Antibody replacements against a DUF4258 protein

The target was a DUF4258 domain-containing protein from Gammaproteobacteria. Its site was mostly strands, with neighbouring loops and a bit of helix, and mixed charged side chains with hydrophobic ones.

Target sequence: MKKNNPQGTVVFTLSEYTARKIINDLAENHTDRIRWSKHIKERMLERGVTTGQVLALLKSKRSVFREGPYLEINGDWKFNIKGMAAGSIIELSVAIKNHNDNPTSILITVWVH

Starting antibody Fv: VH: QVQLQQSGTELVMPGASVKMSCKASGYTFLNYRIHWVKQRPGQGLEWIGSIDPEEDEISHNEKFKGKATLTVDESSSTAYMQLSSLTSEDSAVYFCSRRLPNGNAMAYWGQGTSVTVSS VL: DIVLTQSPAILSVSPGERVSFSCRASQNINNFLHWYQQRTNESPRLIIKYATQSVSGIPSRFSGSGSGTDFTLSINSVESEDIADYYCQQTIQYPVTFGGGTKLELK

Predicted starting complex, target first:
């Protein structure tokens, strides 16, 4: 694995595997800690995407990371995931807050492919 | 391709306000903060602040609190900065910028908006 | 606030020479240090990210080194198109800060 910086600088990273574990757990067990932004709700109505489809993608162990995870300066981890949900290929933009301490997620927006 | 298109040159009176725009295209606007950077003639770069368009969450350089107001309009994919109580110290080029997809380095920059405050 | 001190203020070199730009941080910023080039009347251009990492489209003569508090940008053989101001930037914490810049000029 070549994720760590070899110049002796500690680079904290959140792997795709760990990020997926967090969102899988949130979608399976802690939906009260999933925040649905006004923007994703608007995009879901506009694009015909249901809550069930979004949750199915969040639960998926086979989702594909399109961007990130990367660490924002404010401490949030941001990423895009893509996958099949109820016959449509959708992509979500997600932020994770407090990944080490009762993480929450914010669902930012959604596309249909 | 990612583009940040800024509004044009402003000539303004001391004490007035000015509002400039940064229109984003080629990416999902809500996914990325817009940063604002000031550069006075012949001087270096100074970070003003940034705004998260999803949460309307703002991080300001303390020096610019009360001077710069950051807003966004998602429907037009446009970020705005308003400068108030203008003085000659505010005469500068103002850039908007966006980070890399997988990091915090500012890879995408607008062309800059020149503001001249006449005395 | 994290202060980035760049030195020298001006570097005067002949084409083909190796040149180095110094950036020192007032506290440990790990590798959250980025380098920008700005030619006259242009927007800044990212040339090195995370202290040492290359950026697509940037000539290989540019390289970065360092971590923690002491950082160096190097051009191994200066070309006339490299005449510009160079800035370092930290992004480990808010407020984001830049160094004061180093002007590269030809003799």
């Amino acid at each position: 694995m070549k994720k760590n910086n070899p110049q002796g600088t500690v680079v904290f990273t959140l792997s795709e595997y760990t990020a997926r574990k967090i969102i899988n757990d949130l979608a399976e067990n802690h939906t009260d800690r999933i925040r649905w932004s006004k923007h994703i709700k608007e995009r879901m109505l506009e694009r015909g995407v249901t809550t069930g489809q979004v949750l199915a993608l969040l639960k998926s162990k086979r989702s594909v990371f399109r961007e990130g995870p990367y660490l924002e300066i404010n401490g949030d981890w941001k990423f895009n995931i893509k996958g099949m949900a109820a016959g449509s290929i959708i992509e979500l933009s997600v932020a994770i807050k407090n990944h080490n301490d009762n993480p929450t997620s914010i669902l930012i927006t959604v596309w249909v492919h | 391709q990612v583009q940040l298109q800024q509004s044009g040159t402003e000539l303004v009176m001391p004490g007035a306000s000015v509002k400039m725009s940064c229109k984003a295209s080629g990416y999902t606007f809500l996914n990325y903060r817009i940063h604002w950077v000031k550069q006075r003639p012949g001087q270096g770069l100074e970070w003003i602040g940034s705004i998260d368009p999803e949460e309307d969450e703002i991080s300001h350089n303390e020096k610019f609190k009360g001077k710069a107001t950051l807003t966004v309009d998602e429907s037009s994919s446009t970020a705005y900065m308003q400068l108030s109580s203008l003085t000659s110290e505010d005469s500068a080029v103002y850039f908007c910028s966006r980070r890399l997809p997988n990091g915090n380095a500012m890879a995408y920059w607008g062309q800059g908006t020149s503001v001249t405050v006449s005395s | 606030d994290i202060v980035l001190t760049q030195s020298p203020a001006i570097l005067s070199v002949s084409p083909g020479e190796r040149v180095s730009f110094s950036c020192r941080a007032s506290q440990n910023i790990n590798n959250f240090l980025h380098w920008y080039q700005q030619r006259t009347n242009e927007s800044p251009r990212l040339i090195i990210k995370y202290a040492t990492q290359s950026v697509s489209g940037i000539p290989s003569r540019f390289s970065g080194s360092g971590s923690g508090t002491d950082f160096t940008l190097s051009i191994n053989s200066v070309e006339s198109e490299d005449i510009a101001d160079y800035y370092c930037q930290q992004t480990i914490q808010y407020p984001v800060t830049f160094g004061g810049g180093t002007k590269l000029e030809l003799k």

All structures and binding outcomes here were computed, not measured. Numbering is sequential along each chain, and residues without a heavy-chain or light-chain label are the target's. Each candidate was built on the best design so far, called the template.

The first candidate was heavy-chain P53→I/N102→H. The proline had grazed target H39, and the asparagine had hydrogen-bonded to the G68 backbone. The predicted verdict was neutral, so the template stayed. Neither new side chain could be placed reliably, leaving the tie unexplained.

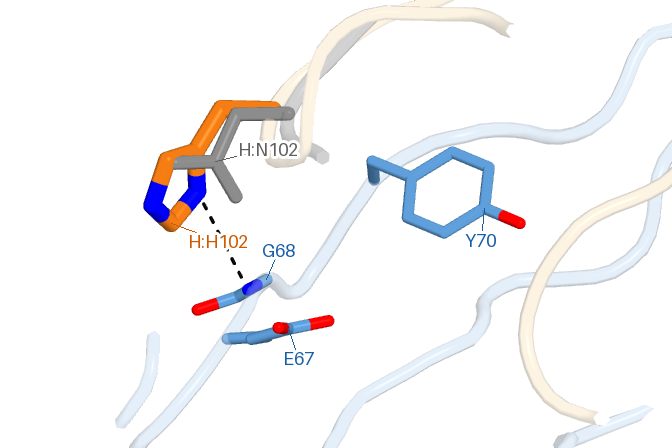
Heavy-chain N102→H near target E67, G68 and Y70, with the old side chain gray, the new one orange and target residues blue. Here and below, any dashes link polar atoms that lie close in one sampled model; the text goes by what most predictions agree on, which may be fewer bonds.

Next came heavy-chain E54→V/R99→H. The glutamate had hydrogen-bonded to S37 and lain against H39 and I108, while the arginine had hydrogen-bonded to Y70 and salt-bridged to E72. Once changed, the binder was predicted to grip more tightly, and it became the template. Valine kept the H39 and I108 packing, the loop backbone gained hydrogen bonds to H39, and histidine held on to Y70. A small nonpolar group may have suited the surface by I108 better than a carboxylate, though neither replacement was tested alone.

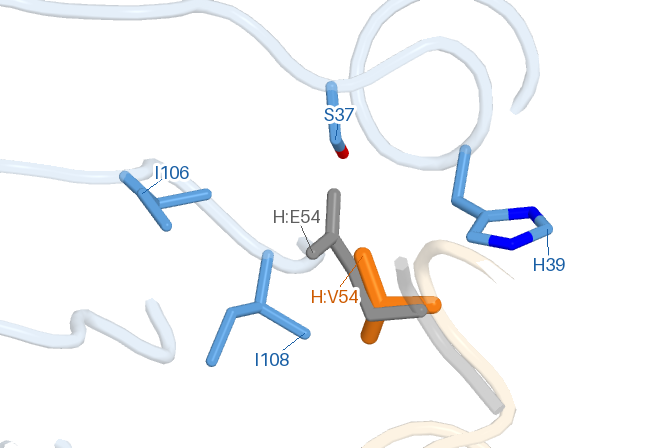
Heavy-chain E54→V with target S37, H39, I106 and I108.

Heavy-chain P53→L/H99→A replaced a proline whose backbone bonded to H39 and the histidine on Y70. With these in place, modelled binding was far worse, and the pair was dropped. No dependable pose emerged, but alanine could not have supplied the histidine's side-chain hydrogen bond.

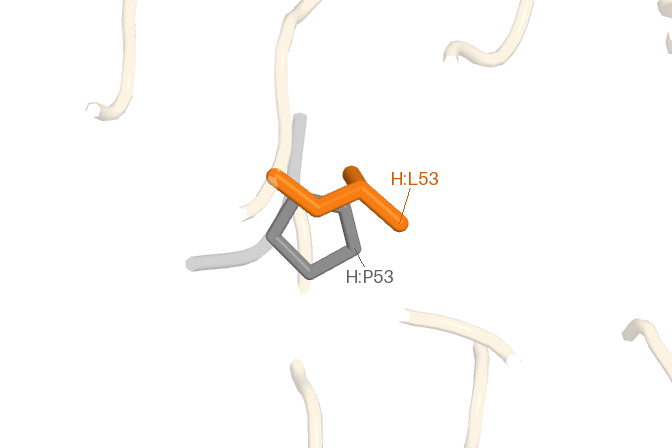
Heavy-chain P53→L, with no target residue near enough to draw.

In heavy-chain R33→W/V54→L, the arginine had salt-bridged to E72 and the valine had touched H39 and I108. The complex was predicted to form far less readily, and the template stood. The pose was uncertain, so lost charge pairing and added bulk were only possible causes.

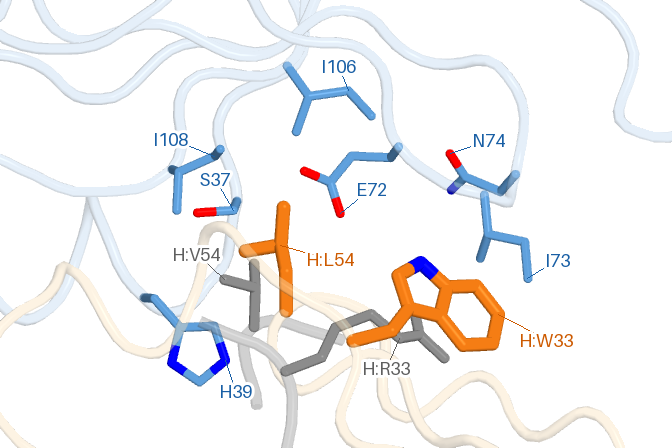
Heavy-chain R33→W/V54→L with target H39, E72, I73 and I108.

Heavy-chain R33→Y/light-chain T91→V changed the same arginine and a threonine resting on I73. This form performed far worse than the template in the prediction and was discarded. It had no trustworthy pose either, but two failures sharing the arginine's removal suggested that it mattered.

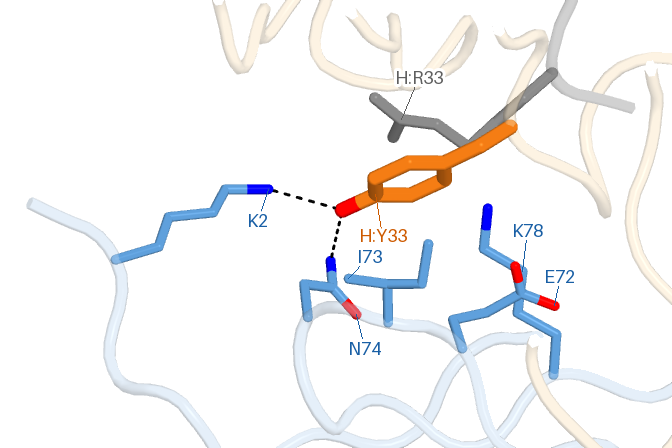
Heavy-chain R33→Y with target E72, I73, N74 and K78.

Heavy-chain Y32→F/light-chain Y94→D replaced two tyrosines, the first hydrogen-bonded to E67 and the second lying against I73 and N74. The variant was expected to bind far more weakly and was set aside. Its contacts could not be assigned. Losing the hydroxyl or putting a charge beside hydrophobic I73 could each have hurt.

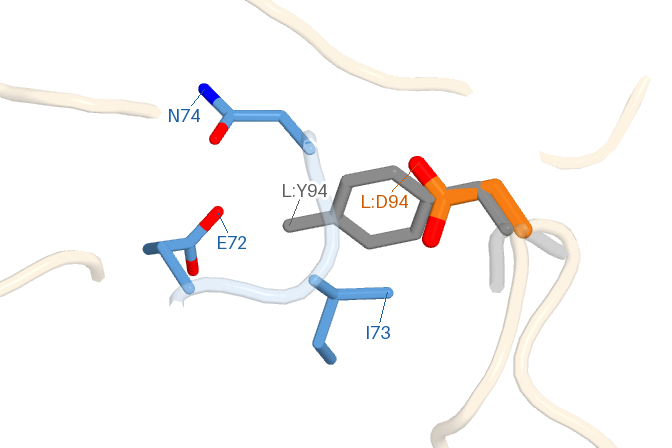
Light-chain Y94→D, laid onto the template's pose, with target E72, I73 and N74.

Heavy-chain N31→L changed an asparagine that had hydrogen-bonded to S93. The computed verdict was a gain, and this became the template. Leucine settled against W111, and heavy-chain N102 picked up contact with E67, although heavy-chain H99 lost its packing on Y70. This lone replacement earned the credit, probably because covering the tryptophan was worth more than the polar bond.

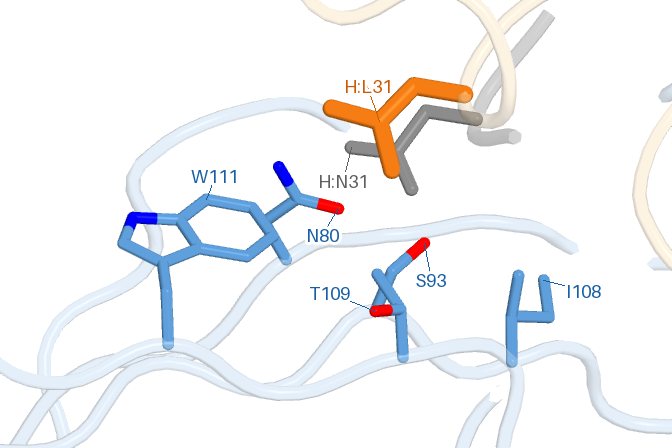
Heavy-chain N31→L with target S93, I108 and W111.

Heavy-chain Y32→R/light-chain Y94→V returned to the tyrosines on E67 and on I73 and N74. Once both were replaced, the modelled grip tightened, and the pair was carried forward. Arginine formed a salt bridge with E67, and valine stayed on I73. Heavy-chain H35 and W47 also reached I73, while light-chain T91 lost it. Charge pairing, a closer fit around I73, or both may have helped.

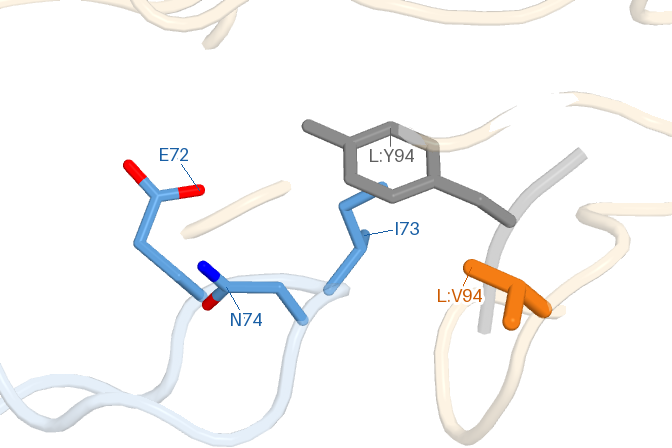
Light-chain Y94→V with target E72, I73 and N74.

In heavy-chain L100→G/P101→R, the leucine had made no lasting contact and the proline had only brushed E67. With these in place, predicted binding improved, giving a new template. Arginine hydrogen-bonded to the R66 backbone, heavy-chain E57 to N74, and the backbone of heavy-chain N102 to E67. Glycine had no regular partner, but the pair perhaps let CDR-H3 adjust more freely.

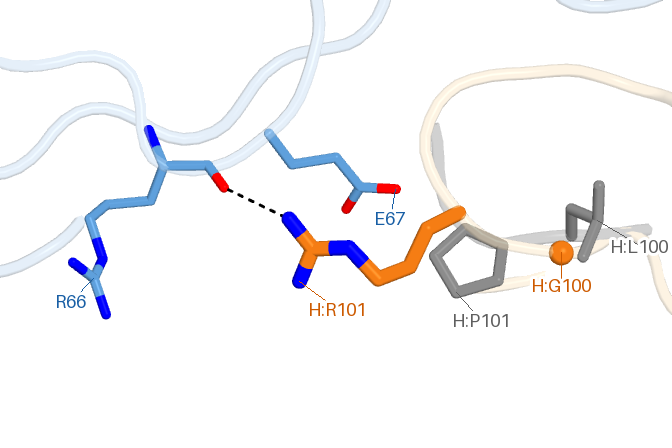
Heavy-chain L100→G/P101→R with target R66 and E67.

Heavy-chain E55→D/light-chain Q93→K altered a glutamate that had paired with R35 and touched I106, and a glutamine that had skimmed N5. The complex was predicted to form more readily, and both were kept. The shorter aspartate paired with K97 and retained I106, while lysine found no steady partner. Heavy-chain R33 regained its E72 salt bridge. These pairings presumably outweighed having heavy-chain D52 and D55 near the like charge of target D76.

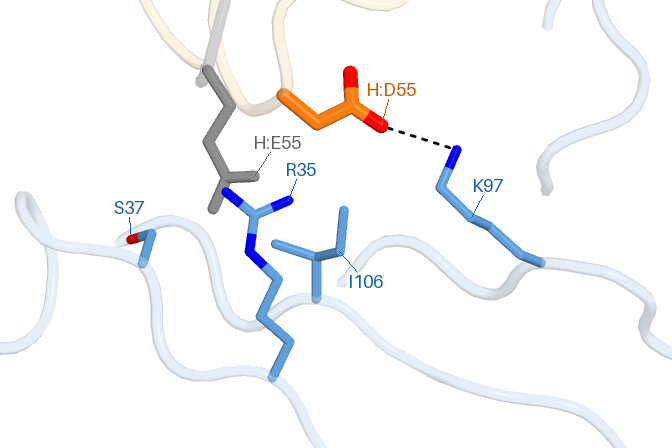
Heavy-chain E55→D with target R35, S37, K97 and I106.

In heavy-chain R33→N/H99→R, the outgoing arginine had paired with E72 and lain along I73 and N74, and the histidine had contacted Y70 and E72. This form fared far worse in the model and was rejected. Asparagine hydrogen-bonded to E72 and K78, and the new arginine engaged E67 and Y70. Those bonds apparently could not make up for the lost salt bridge and packing around E72.

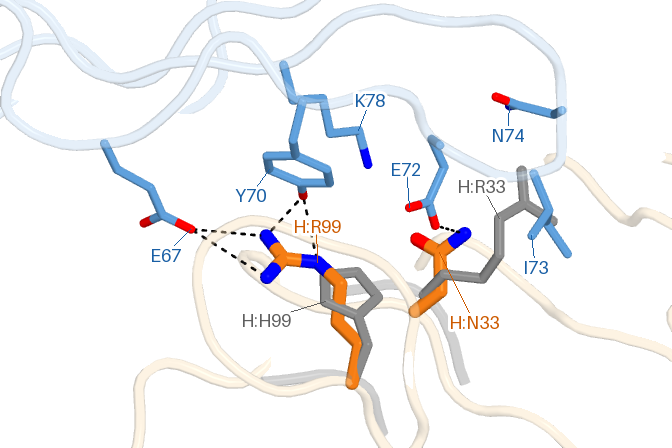
Heavy-chain R33→N/H99→R with target E67, Y70, E72 and K78.

Heavy-chain N104→L replaced an asparagine that had hydrogen-bonded to the L71 backbone and touched I73. The variant was expected to bind more weakly, so the template stayed. Leucine lay against L71, E72 and I73, but the hydrogen bond went, as did the I73 contacts of heavy-chain H35 and W47. A backbone anchor seemed more valuable here than extra hydrophobic surface.

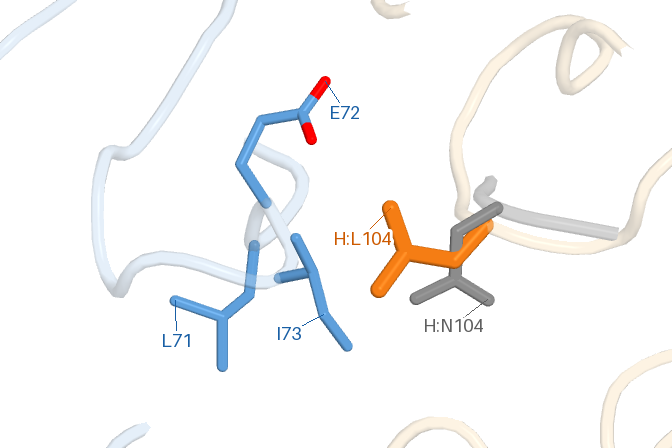
Heavy-chain N104→L with target L71, E72 and I73.

Heavy-chain R32→P/D55→F changed the arginine bonded to E67 and Y70 and the aspartate paired with K97. The predicted verdict was a large loss, and neither was kept. The pose was unresolved, but neither new residue could form a salt bridge, and proline may also have distorted CDR-H1.

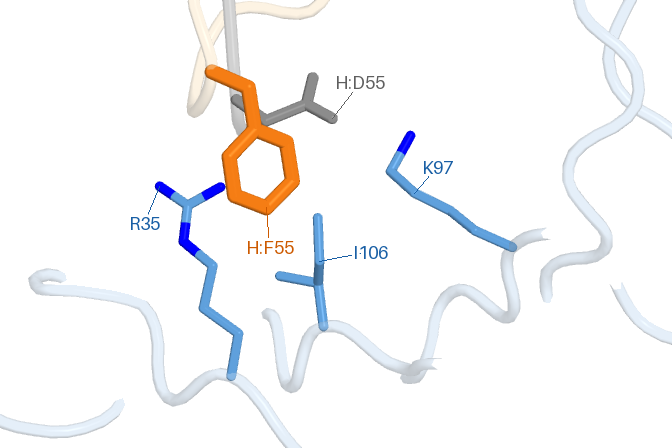
Heavy-chain D55→F, laid onto the template's pose, with target R35, K97 and I106.

Heavy-chain R32→L/S59→K replaced that same arginine and a serine at the fringe of I73 and N74. Once changed, the binder was predicted to grip far more loosely, and the template stood. Leucine touched Y70, and lysine made no persistent contact. The pose shifted, bringing heavy-chain T28 to E67 and N80 but parting heavy-chain L31 from W111 and heavy-chain R33 from its E72 bridge. The E67 salt bridge may have helped hold the interface in register.

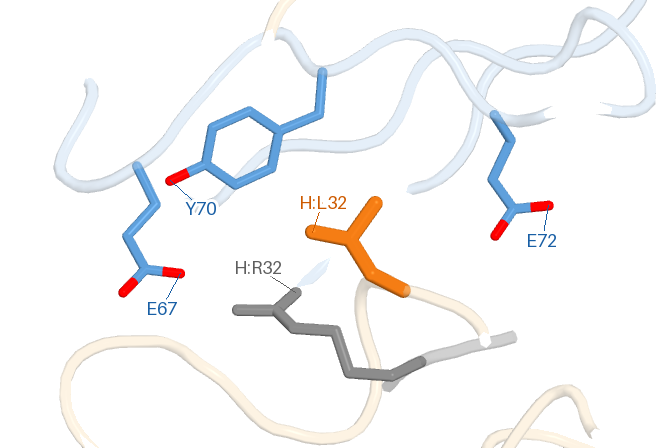
Heavy-chain R32→L with target E67, Y70 and E72.

Heavy-chain R32→L/G103→L again changed the arginine on E67 and Y70, now with a glycine that had just reached Y70. With these in place, modelled binding was far worse, and the pair was dropped. Both leucines only grazed Y70. Heavy-chain R101 took up a salt bridge with E67 without rescuing the result, suggesting that the position of the charge mattered.

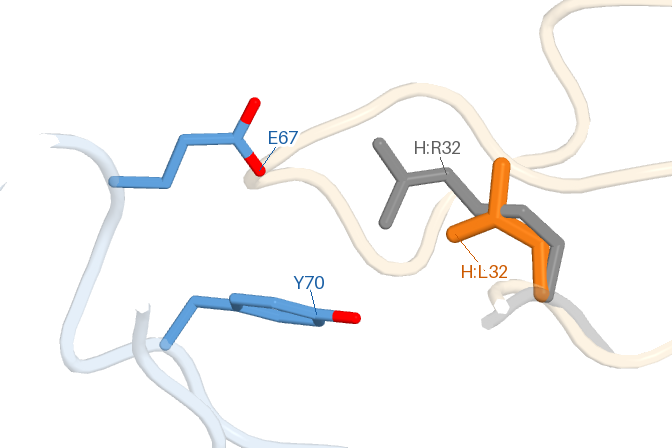
Heavy-chain R32→L with target E67 and Y70.

The best design carried heavy-chain N31→L/Y32→R/E54→V/E55→D/R99→H/L100→G/P101→R and light-chain Q93→K/Y94→V. Its predicted binding was far better than the start's, with a confidently modelled interface.

Final sequence: VH: QVQLQQSGTELVMPGASVKMSCKASGYTFLLRRIHWVKQRPGQGLEWIGSIDPVDDEISHNEKFKGKATLTVDESSSTAYMQLSSLTSEDSAVYFCSRHGRNGNAMAYWGQGTSVTVSS VL: DIVLTQSPAILSVSPGERVSFSCRASQNINNFLHWYQQRTNESPRLIIKYATQSVSGIPSRFSGSGSGTDFTLSINSVESEDIADYYCQQTIKVPVTFGGGTKLELK

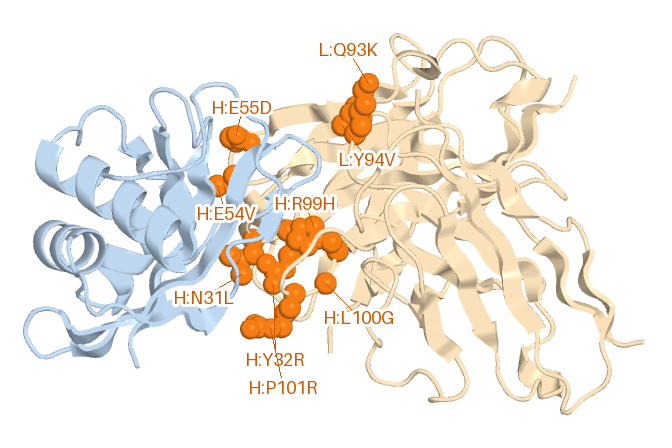
The final complex, with the target pale blue, the binder pale orange and side chains that differ from the start as orange spheres.

Overall, the predictions favored arginines at heavy-chain 32 and 33, facing target E67 and E72, and a short acid at heavy-chain 55, facing K97. They favored aliphatic side chains on the hydrophobic patches: leucine at heavy-chain 31 on W111, valine at heavy-chain 54 on I106 and I108, and valine at light-chain 94 on I73. In CDR-H3 they favored hydrogen bonding, with heavy-chain H99 at E72 and heavy-chain R101, N102 and N104 along the target backbone. Only the preferences at heavy-chain 31 and 104 were isolated by single replacements. The predictions argued against trading heavy-chain N104's backbone anchor for hydrophobic bulk and, less certainly, against an acid beside I73. Most consistently, every candidate that removed heavy-chain R32 or R33 was predicted to bind far worse.